# Edits to a nanobody against a polyketide cyclase

The target is a polyketide cyclase from Rugosimonospora africana.

Target sequence: MMARFSNDLLIQRPVDAVFAYLSDLENLPRWNYAIRQTRRIGTGPIGVGTVYRQVRTLPHPMEESLEITEFAPNRRLVIHGGLGVFDGSLTYLLEPTNDATRLINEIELTGRGARGALAGIAKHSVKQAVAQNLEVLRNLLER

Starting nanobody, numbered sequentially along the chain: QVQLQESGGGLVQPGGSLRLSCAASGTTISSNVMGWYRQAPGKERELVASIWYAGGTYYAESVEGRFTISRDNVKNTLYLQMNSLKPEDTAMYYCRDVDTESWGQGTQVTVSS

Structure prediction before any mutation:
Amino acid sequence: MMARFSNDLLIQRPVDAVFAYLSDLENLPRWNYAIRQTRRIGTGPIGVGTVYRQVRTLPHPMEESLEITEFAPNRRLVIHGGLGVFDGSLTYLLEPTNDATRLINEIELTGRGARGALAGIAKHSVKQAVAQNLEVLRNLLER
Amino acid sequence: QVQLQESGGGLVQPGGSLRLSCAASGTTISSNVMGWYRQAPGKERELVASIWYAGGTYYAESVEGRFTISRDNVKNTLYLQMNSLKPEDTAMYYCRDVDTESWGQGTQVTVSS
Repeated sequence: MMARFSNDLLIQRPVDAVFAYLSDLENLPRWNYAIRQTRRIGTGPIGVGTVYRQVRTLPHPMEESLEITEFAPNRRLVIHGGLGVFDGSLTYLLEPTNDATRLINEIELTGRGARGALAGIAKHSVKQAVAQNLEVLRNLLER
Repeated sequence: QVQLQESGGGLVQPGGSLRLSCAASGTTISSNVMGWYRQAPGKERELVASIWYAGGTYYAESVEGRFTISRDNVKNTLYLQMNSLKPEDTAMYYCRDVDTESWGQGTQVTVSS
């Protein structure tokens, strides 16, 4: 069972600047209020299969893995990870628009049994939290 | 210590099936992100499939619809059911516990006519 939703916004920065910041997942704590810390695991080029460890603050401090599952520079980034009691697939699509970037964040929440049913109920609240985080991201990038 | 032991590889004809197993000790796989990776000769290791904390799964585009990842939490064993095998699936297959950064030794899968 899954719930799907998306948020989008325009960021007044070139697509390469947006992608460079966004794809460095160690930046997550700077703009995602639910993430206290993120650390890359291993070495080598960042791409599909790159793993990070993160500390999530809600509902309590939890350490989880994130993995990049798609990596197309300046166009598309997909990350798989935990989102509270759910698993999440977070897709970031980037489209250049003049000297700005349209960013679309598509999210799928999944879980077994009762967790899957809760995904539909939690959908609106998670969508709003993500929209708030993306506004912080935009403000950081537009400084 | 975490130990991961793969089995179930072998030689199979195109269109055939294999089921890989990964027996784990020193870790509880139901609590961790677990994955299957593969490496063909002359190529980089690539992610094939993974299973996550709430049972969500990921599959590489090249195997989606043909491979199924699962786990048996009682036996503490991870599986990869591989159907409709192609010569391109020929590789050494590795089990990984992503949260403990542990790898198995690998099991060879060879698909040839």

All structures and binding effects described here are computed predictions, not experimental observations.

## Trial 1: N32→L + A54→N + G56→Y

Predicted binding is greatly reduced relative to the starting design, which serves as the template. In its CDR2 loop, A54 packs against target F86 and D87, and the backbones of A54 and G56 hydrogen-bond to D87. Binder N32 has no steady contact. The variant cannot be placed reliably on the target, and no single edit can be blamed.

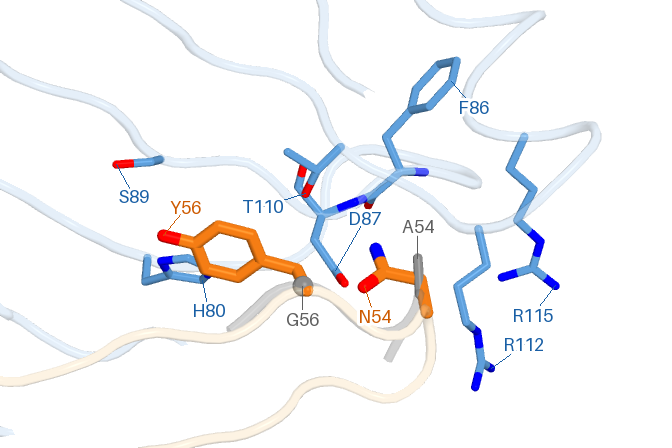
A54→N + G56→Y overlaid on the template pose near target F86, D87 and R112, with old side chains gray, new ones orange and target residues blue. In every panel, a dashed line is a polar contact in that particular model; the discussion ignores those that don't recur across predictions.

## Trial 2: A54→N

A54→N alone is predicted to be strongly deleterious, and leaves the pose uncertain. Besides contacting target F86 and D87, the alanine forms a backbone-to-backbone hydrogen bond with target R112. A larger, polar side chain may not fit the loop as it sits in this template.

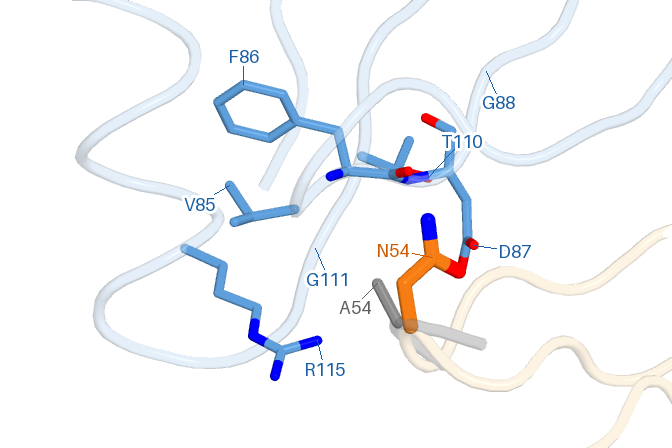
A54→N overlaid on the template pose beside target F86 and D87.

## Trial 3: I29→L + W52→L + A54→N

Predicted affinity falls sharply, with no dependable pose. Binder I29 has no steady contact, but W52 spreads across target S65, L66, E67, H80, G81 and D87. Leucine would probably cover less of this surface, although A54→N could account for the loss by itself.

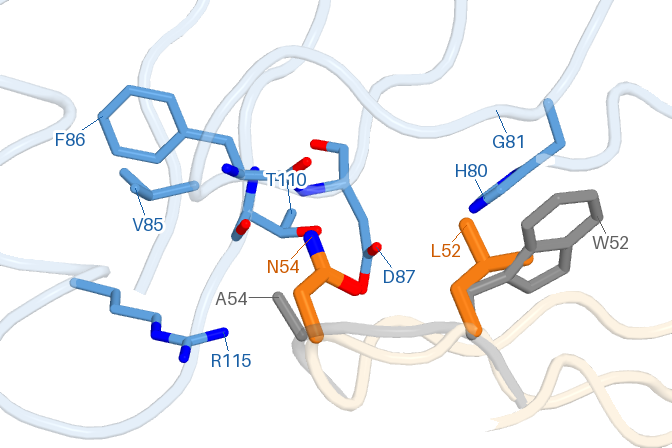
W52→L + A54→N overlaid on the template pose near target H80, G81 and D87.

## Trial 4: W52→F + G56→Y + D99→E

This combination is predicted to impair binding severely. Alongside the CDR2 changes, it lengthens binder D99, which forms a salt bridge with target R53 and a hydrogen bond with target S65. Glutamate keeps the charge but alters its reach. No clear pose emerges, and the effects cannot be separated.

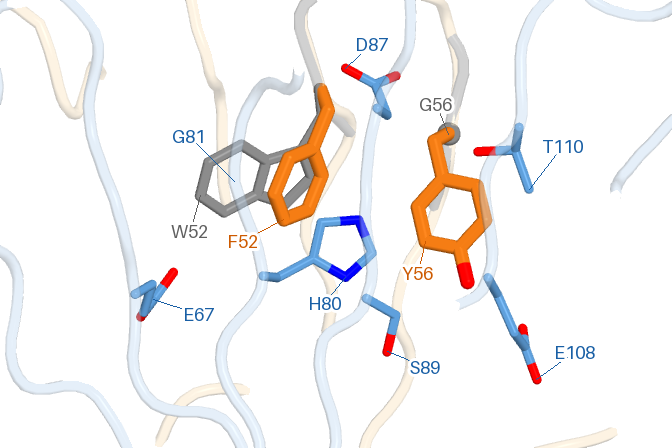
W52→F + G56→Y overlaid on the template pose near target E67, H80 and D87.

## Trial 5: G56→P

With proline, predicted binding is much reduced and the placement becomes unreliable. Proline lacks an amide hydrogen and restricts the backbone, so it plausibly disrupts the loop geometry that lets binder G56 hydrogen-bond to target D87.

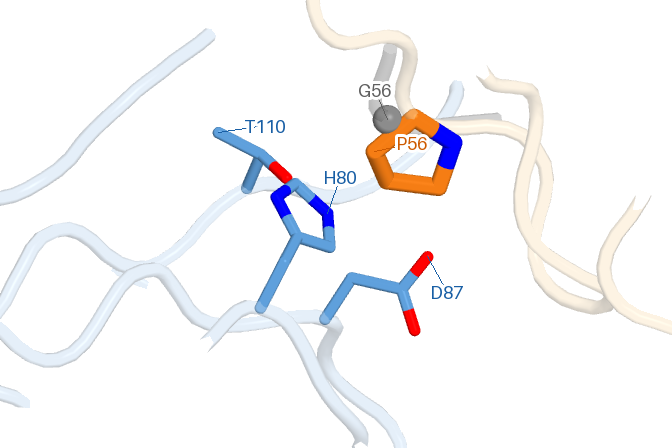
G56→P near target H80, D87 and T110.

## Trial 6: S50→Y + D99→F + E101→D

Predicted affinity falls steeply, and no pose is well supported. Phenylalanine cannot reproduce the salt bridge from binder D99 to target R53. That is only one possible cause, since the variant also enlarges S50, which has no steady contact, and shortens E101, which rests on target I41.

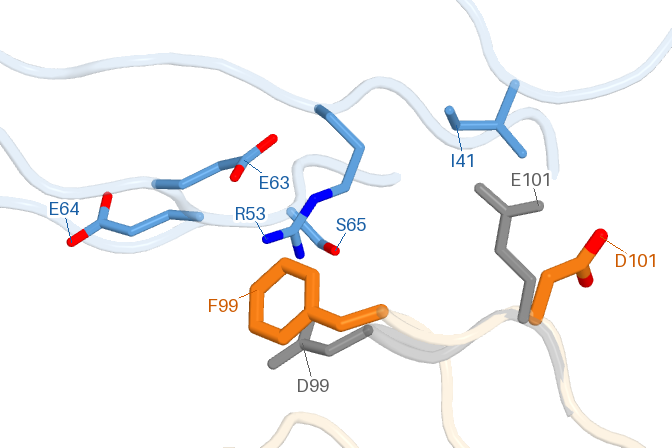
D99→F + E101→D overlaid on the template pose near target I41, R53 and S65.

## Trial 7: V33→I + A54→N + G56→I

These edits are predicted to be highly deleterious, again without a settled pose. Binder V33 lacks a steady contact, while the other edits add bulk where CDR2 meets target D87. Because A54→N is already costly here, little can be learned about either isoleucine.

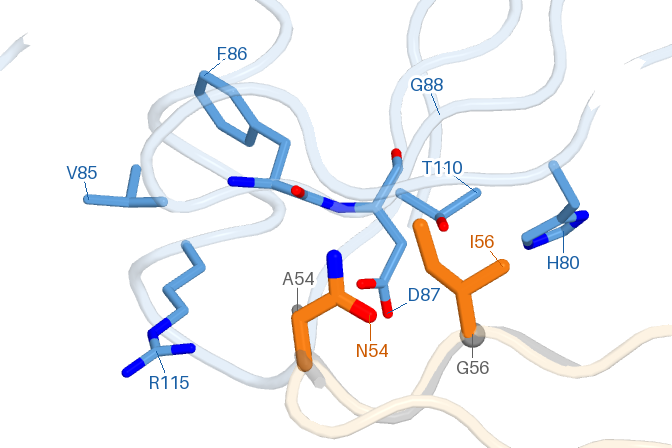
A54→N + G56→I overlaid on the template pose near target H80, F86 and D87.

## Trial 8: Y53→F + T57→Y + V98→Y

Predicted binding is substantially reduced, and the pose is unresolved. Binder Y53 packs on target E64 and hydrogen-bonds to the backbone of target S65, a bond that would be lost with its hydroxyl. The new tyrosines may also crowd the interface, where binder T57 grazes target H80 and V98 meets target V51.

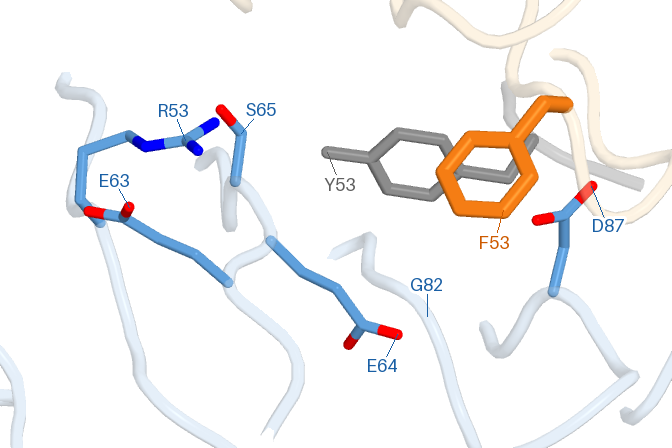
Y53→F overlaid on the template pose near target E64, S65 and D87.

## Trial 9: S50→Q

S50→Q is predicted to impair binding greatly. The serine makes no steady contact and the variant has no reliable pose, so contacts offer no explanation. There may be too little room for glutamine. No edit so far is carried forward.

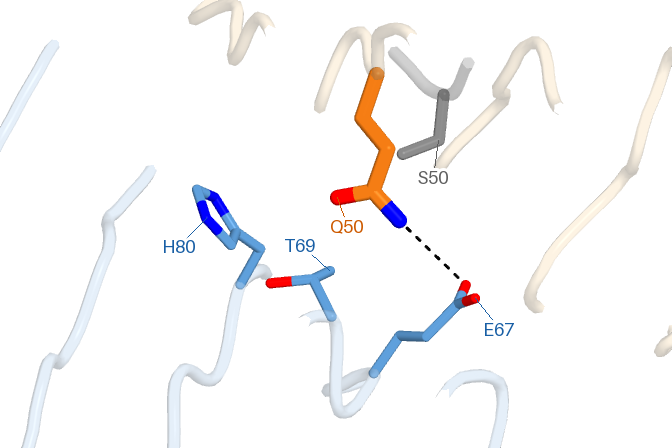
S50→Q near target E67, T69 and H80.

## Trial 10: V98→A

Predicted affinity rises sharply, and V98→A enters the template. This CDR3 residue packs on target V51 both before and after the edit, but contacts change elsewhere. Binder V33 reaches target S65, and framework L47 meets target G49. Framework Y37 exchanges its hydrogen bond to target E67 for one to the G49 backbone, while binder W52 loses packing on target L66 and E67. The smaller side chain probably lets the nanobody settle more comfortably against the strands.

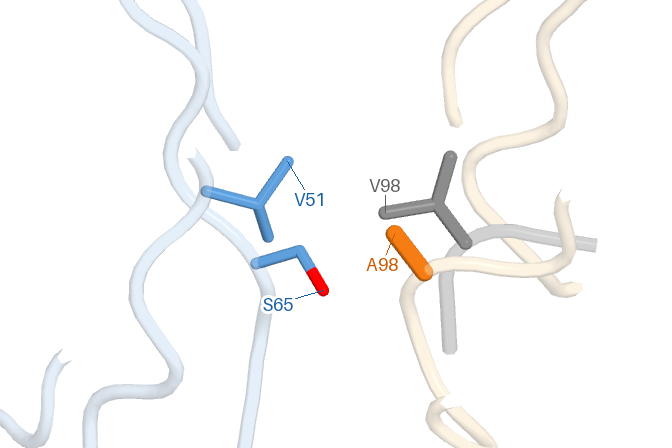
V98→A beside target V51 and S65.

## Trial 11: N32→L + W52→F + A54→N

Predicted binding is improved, and all three edits are carried forward. The pose shifts. In CDR1, L32 packs on target I41, R53 and S65, where asparagine had no steady contact. Binder F52 gives up the tryptophan's hydrogen bond to target E67 but lies across S65, E67, H80 and G81. Binder N54 hydrogen-bonds to target D87 and, through its backbone, to R112. Binder V33 and L47 move to target V51 and T69, and Y37 loses its bond to target G49.

No edit can take sole credit. A54→N is costly in the starting design, so its acceptance here suggests a dependence on the surrounding residues and the new pose.

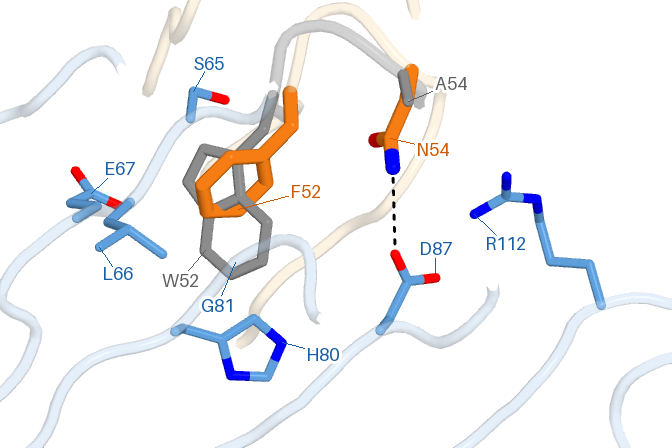
W52→F + A54→N near target E67, H80, D87 and R112, with the old binder overlaid on the new pose.

## Trial 12: L32→F + F52→M + Y58→N

Predicted affinity falls markedly, so the template stays. The pose shifts again, with binder F32 extending its contacts to target V51 and E63. Binder M52 leaves target H80 and G81 for E63 and E64. Binder N58 loses the tyrosine's packing on target T69, instead touching H80 and G81 and hydrogen-bonding to S65. The bond from binder N54 to target D87 also disappears. The new contacts apparently cannot replace this bond and the aromatic packing around H80.

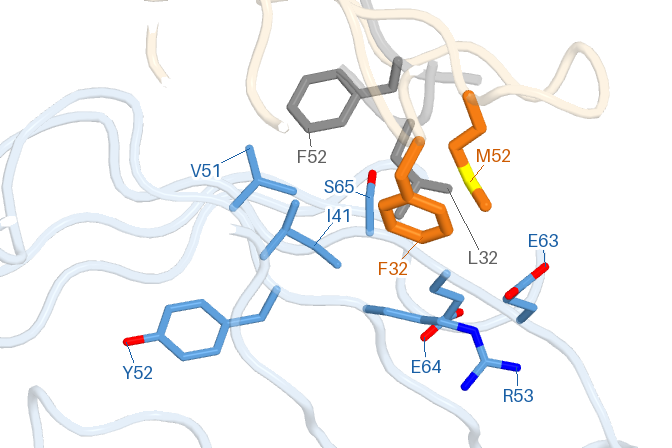
L32→F + F52→M near target I41, V51, R53, E63 and S65.

## Trial 13: F52→L + G56→W + E101→H

The variant is predicted to impair binding heavily and has no trustworthy pose. It removes the binder's ring at 52 and places a very large one at 56, where glycine only brushes target D87 and R112. It also replaces binder E101, which now packs on target G42 and T43 and hydrogen-bonds to the T43 backbone. Any of these changes could contribute.

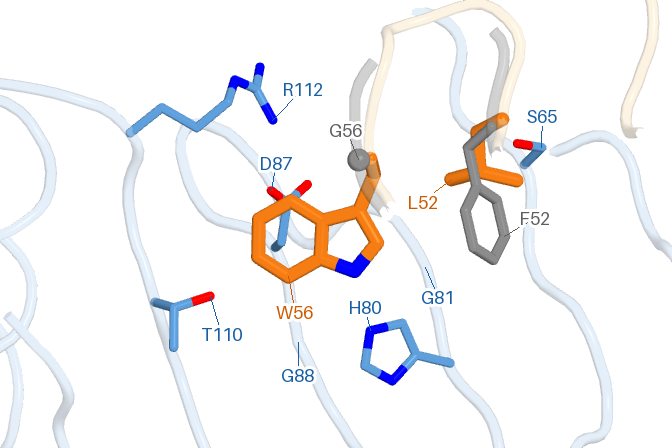
F52→L + G56→W overlaid on the template pose near target H80, G81 and D87.

## Trial 14: F52→S

Serine is predicted to be strongly deleterious, leaving no convincing pose. Its small, polar side chain cannot span target S65, E67, H80 and G81 as phenylalanine does. This isolated edit suggests that the patch needs broad coverage.

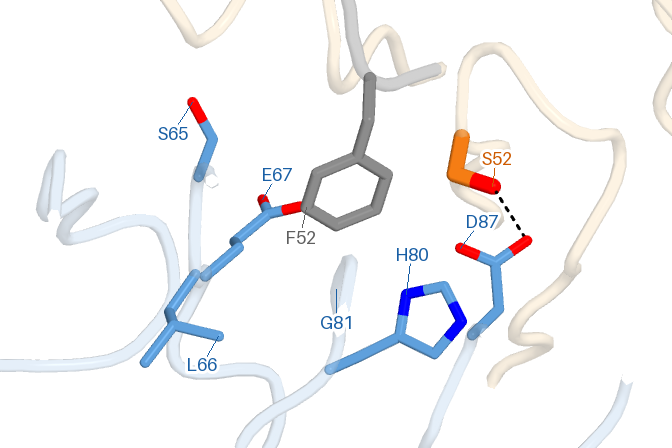
F52→S near target S65, E67, H80 and G81.

## Trial 15: N54→A

Restoring alanine makes predicted affinity fall steeply. The asparagine's hydrogen bonds to target D87 and R112 vanish, and alanine makes no steady contact. Binder L47 and E101 also lose packing on target T69 and T43, respectively. The preference seen in trial 2 is reversed, probably because the shifted loop now relies on asparagine to reach D87.

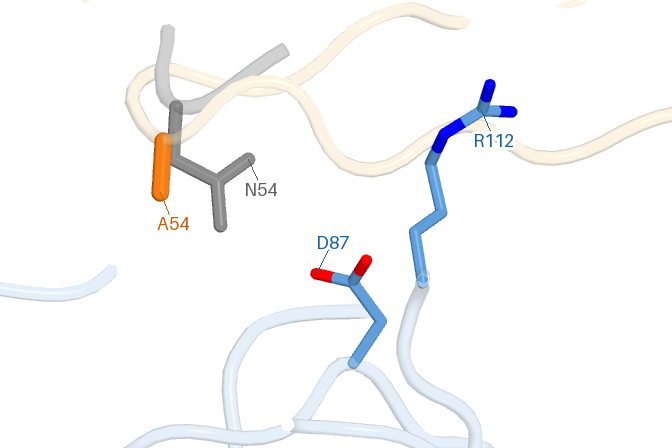
N54→A beside target D87 and R112.

## Trial 16: G56→Y

G56→Y is predicted to be beneficial and is kept. Where glycine makes only glancing contact, tyrosine packs on target H80, G81, D87 and G88 and hydrogen-bonds to the G88 backbone. Target glycines leave the strand backbone exposed, which likely suits a flat ring with a hydroxyl. The gain appears to outweigh the lost contacts of binder L32, T57 and E101 with target S65, H80 and T43, respectively. Trials 1 and 4 contain the same edit, but with other changes and a different template.

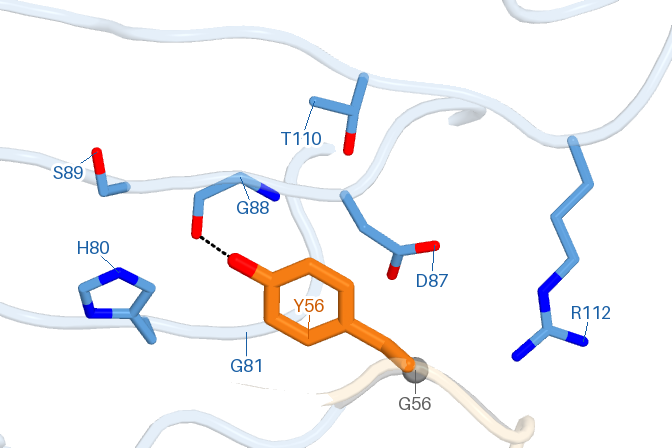
G56→Y beside target H80, G81, D87 and G88.

## The resulting design

The best design carries N32→L + W52→F + A54→N + G56→Y + V98→A. Its interface is modelled with confidence, and its predicted binding is greatly improved over the start.

Final sequence: QVQLQESGGGLVQPGGSLRLSCAASGTTISSLVMGWYRQAPGKERELVASIFYNGYTYYAESVEGRFTISRDNVKNTLYLQMNSLKPEDTAMYYCRDADTESWGQGTQVTVSS

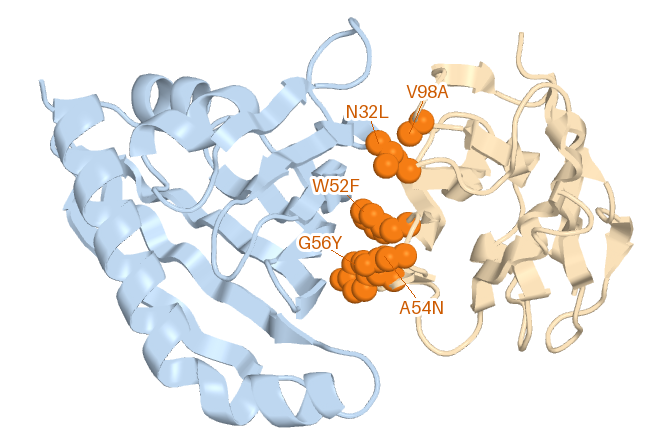
The final complex, with the target pale blue, the binder pale orange and side chains that differ from the start as orange spheres.

## What this target wants from a binder

The predictions favor aromatic side chains around target H80. Binder F52 covers target S65 to E67, H80 and G81, while Y56 extends toward target D87 and G88 and Y58 toward target T69. In this pose, binder position 54 favors asparagine, which hydrogen-bonds to target D87.

Nearby, the predictions favor compact nonpolar residues: binder A98 and V33 against target V51, L32 against target I41 and R53, and L47 against target V48 and T69. Hydrogen bonds from binder S50 to target E67, G55 to target R112, and R96 and E101 to the backbones of target G49 and T43 complete the interface, although their individual value is untested.

Single edits argue against serine at binder position 52 and, in the starting design, against glutamine at 50 and proline at 56. Leucine and methionine at 52 fare poorly too, but only in combinations. The preference at 54 reverses between templates, so it should not be assumed to hold in another pose.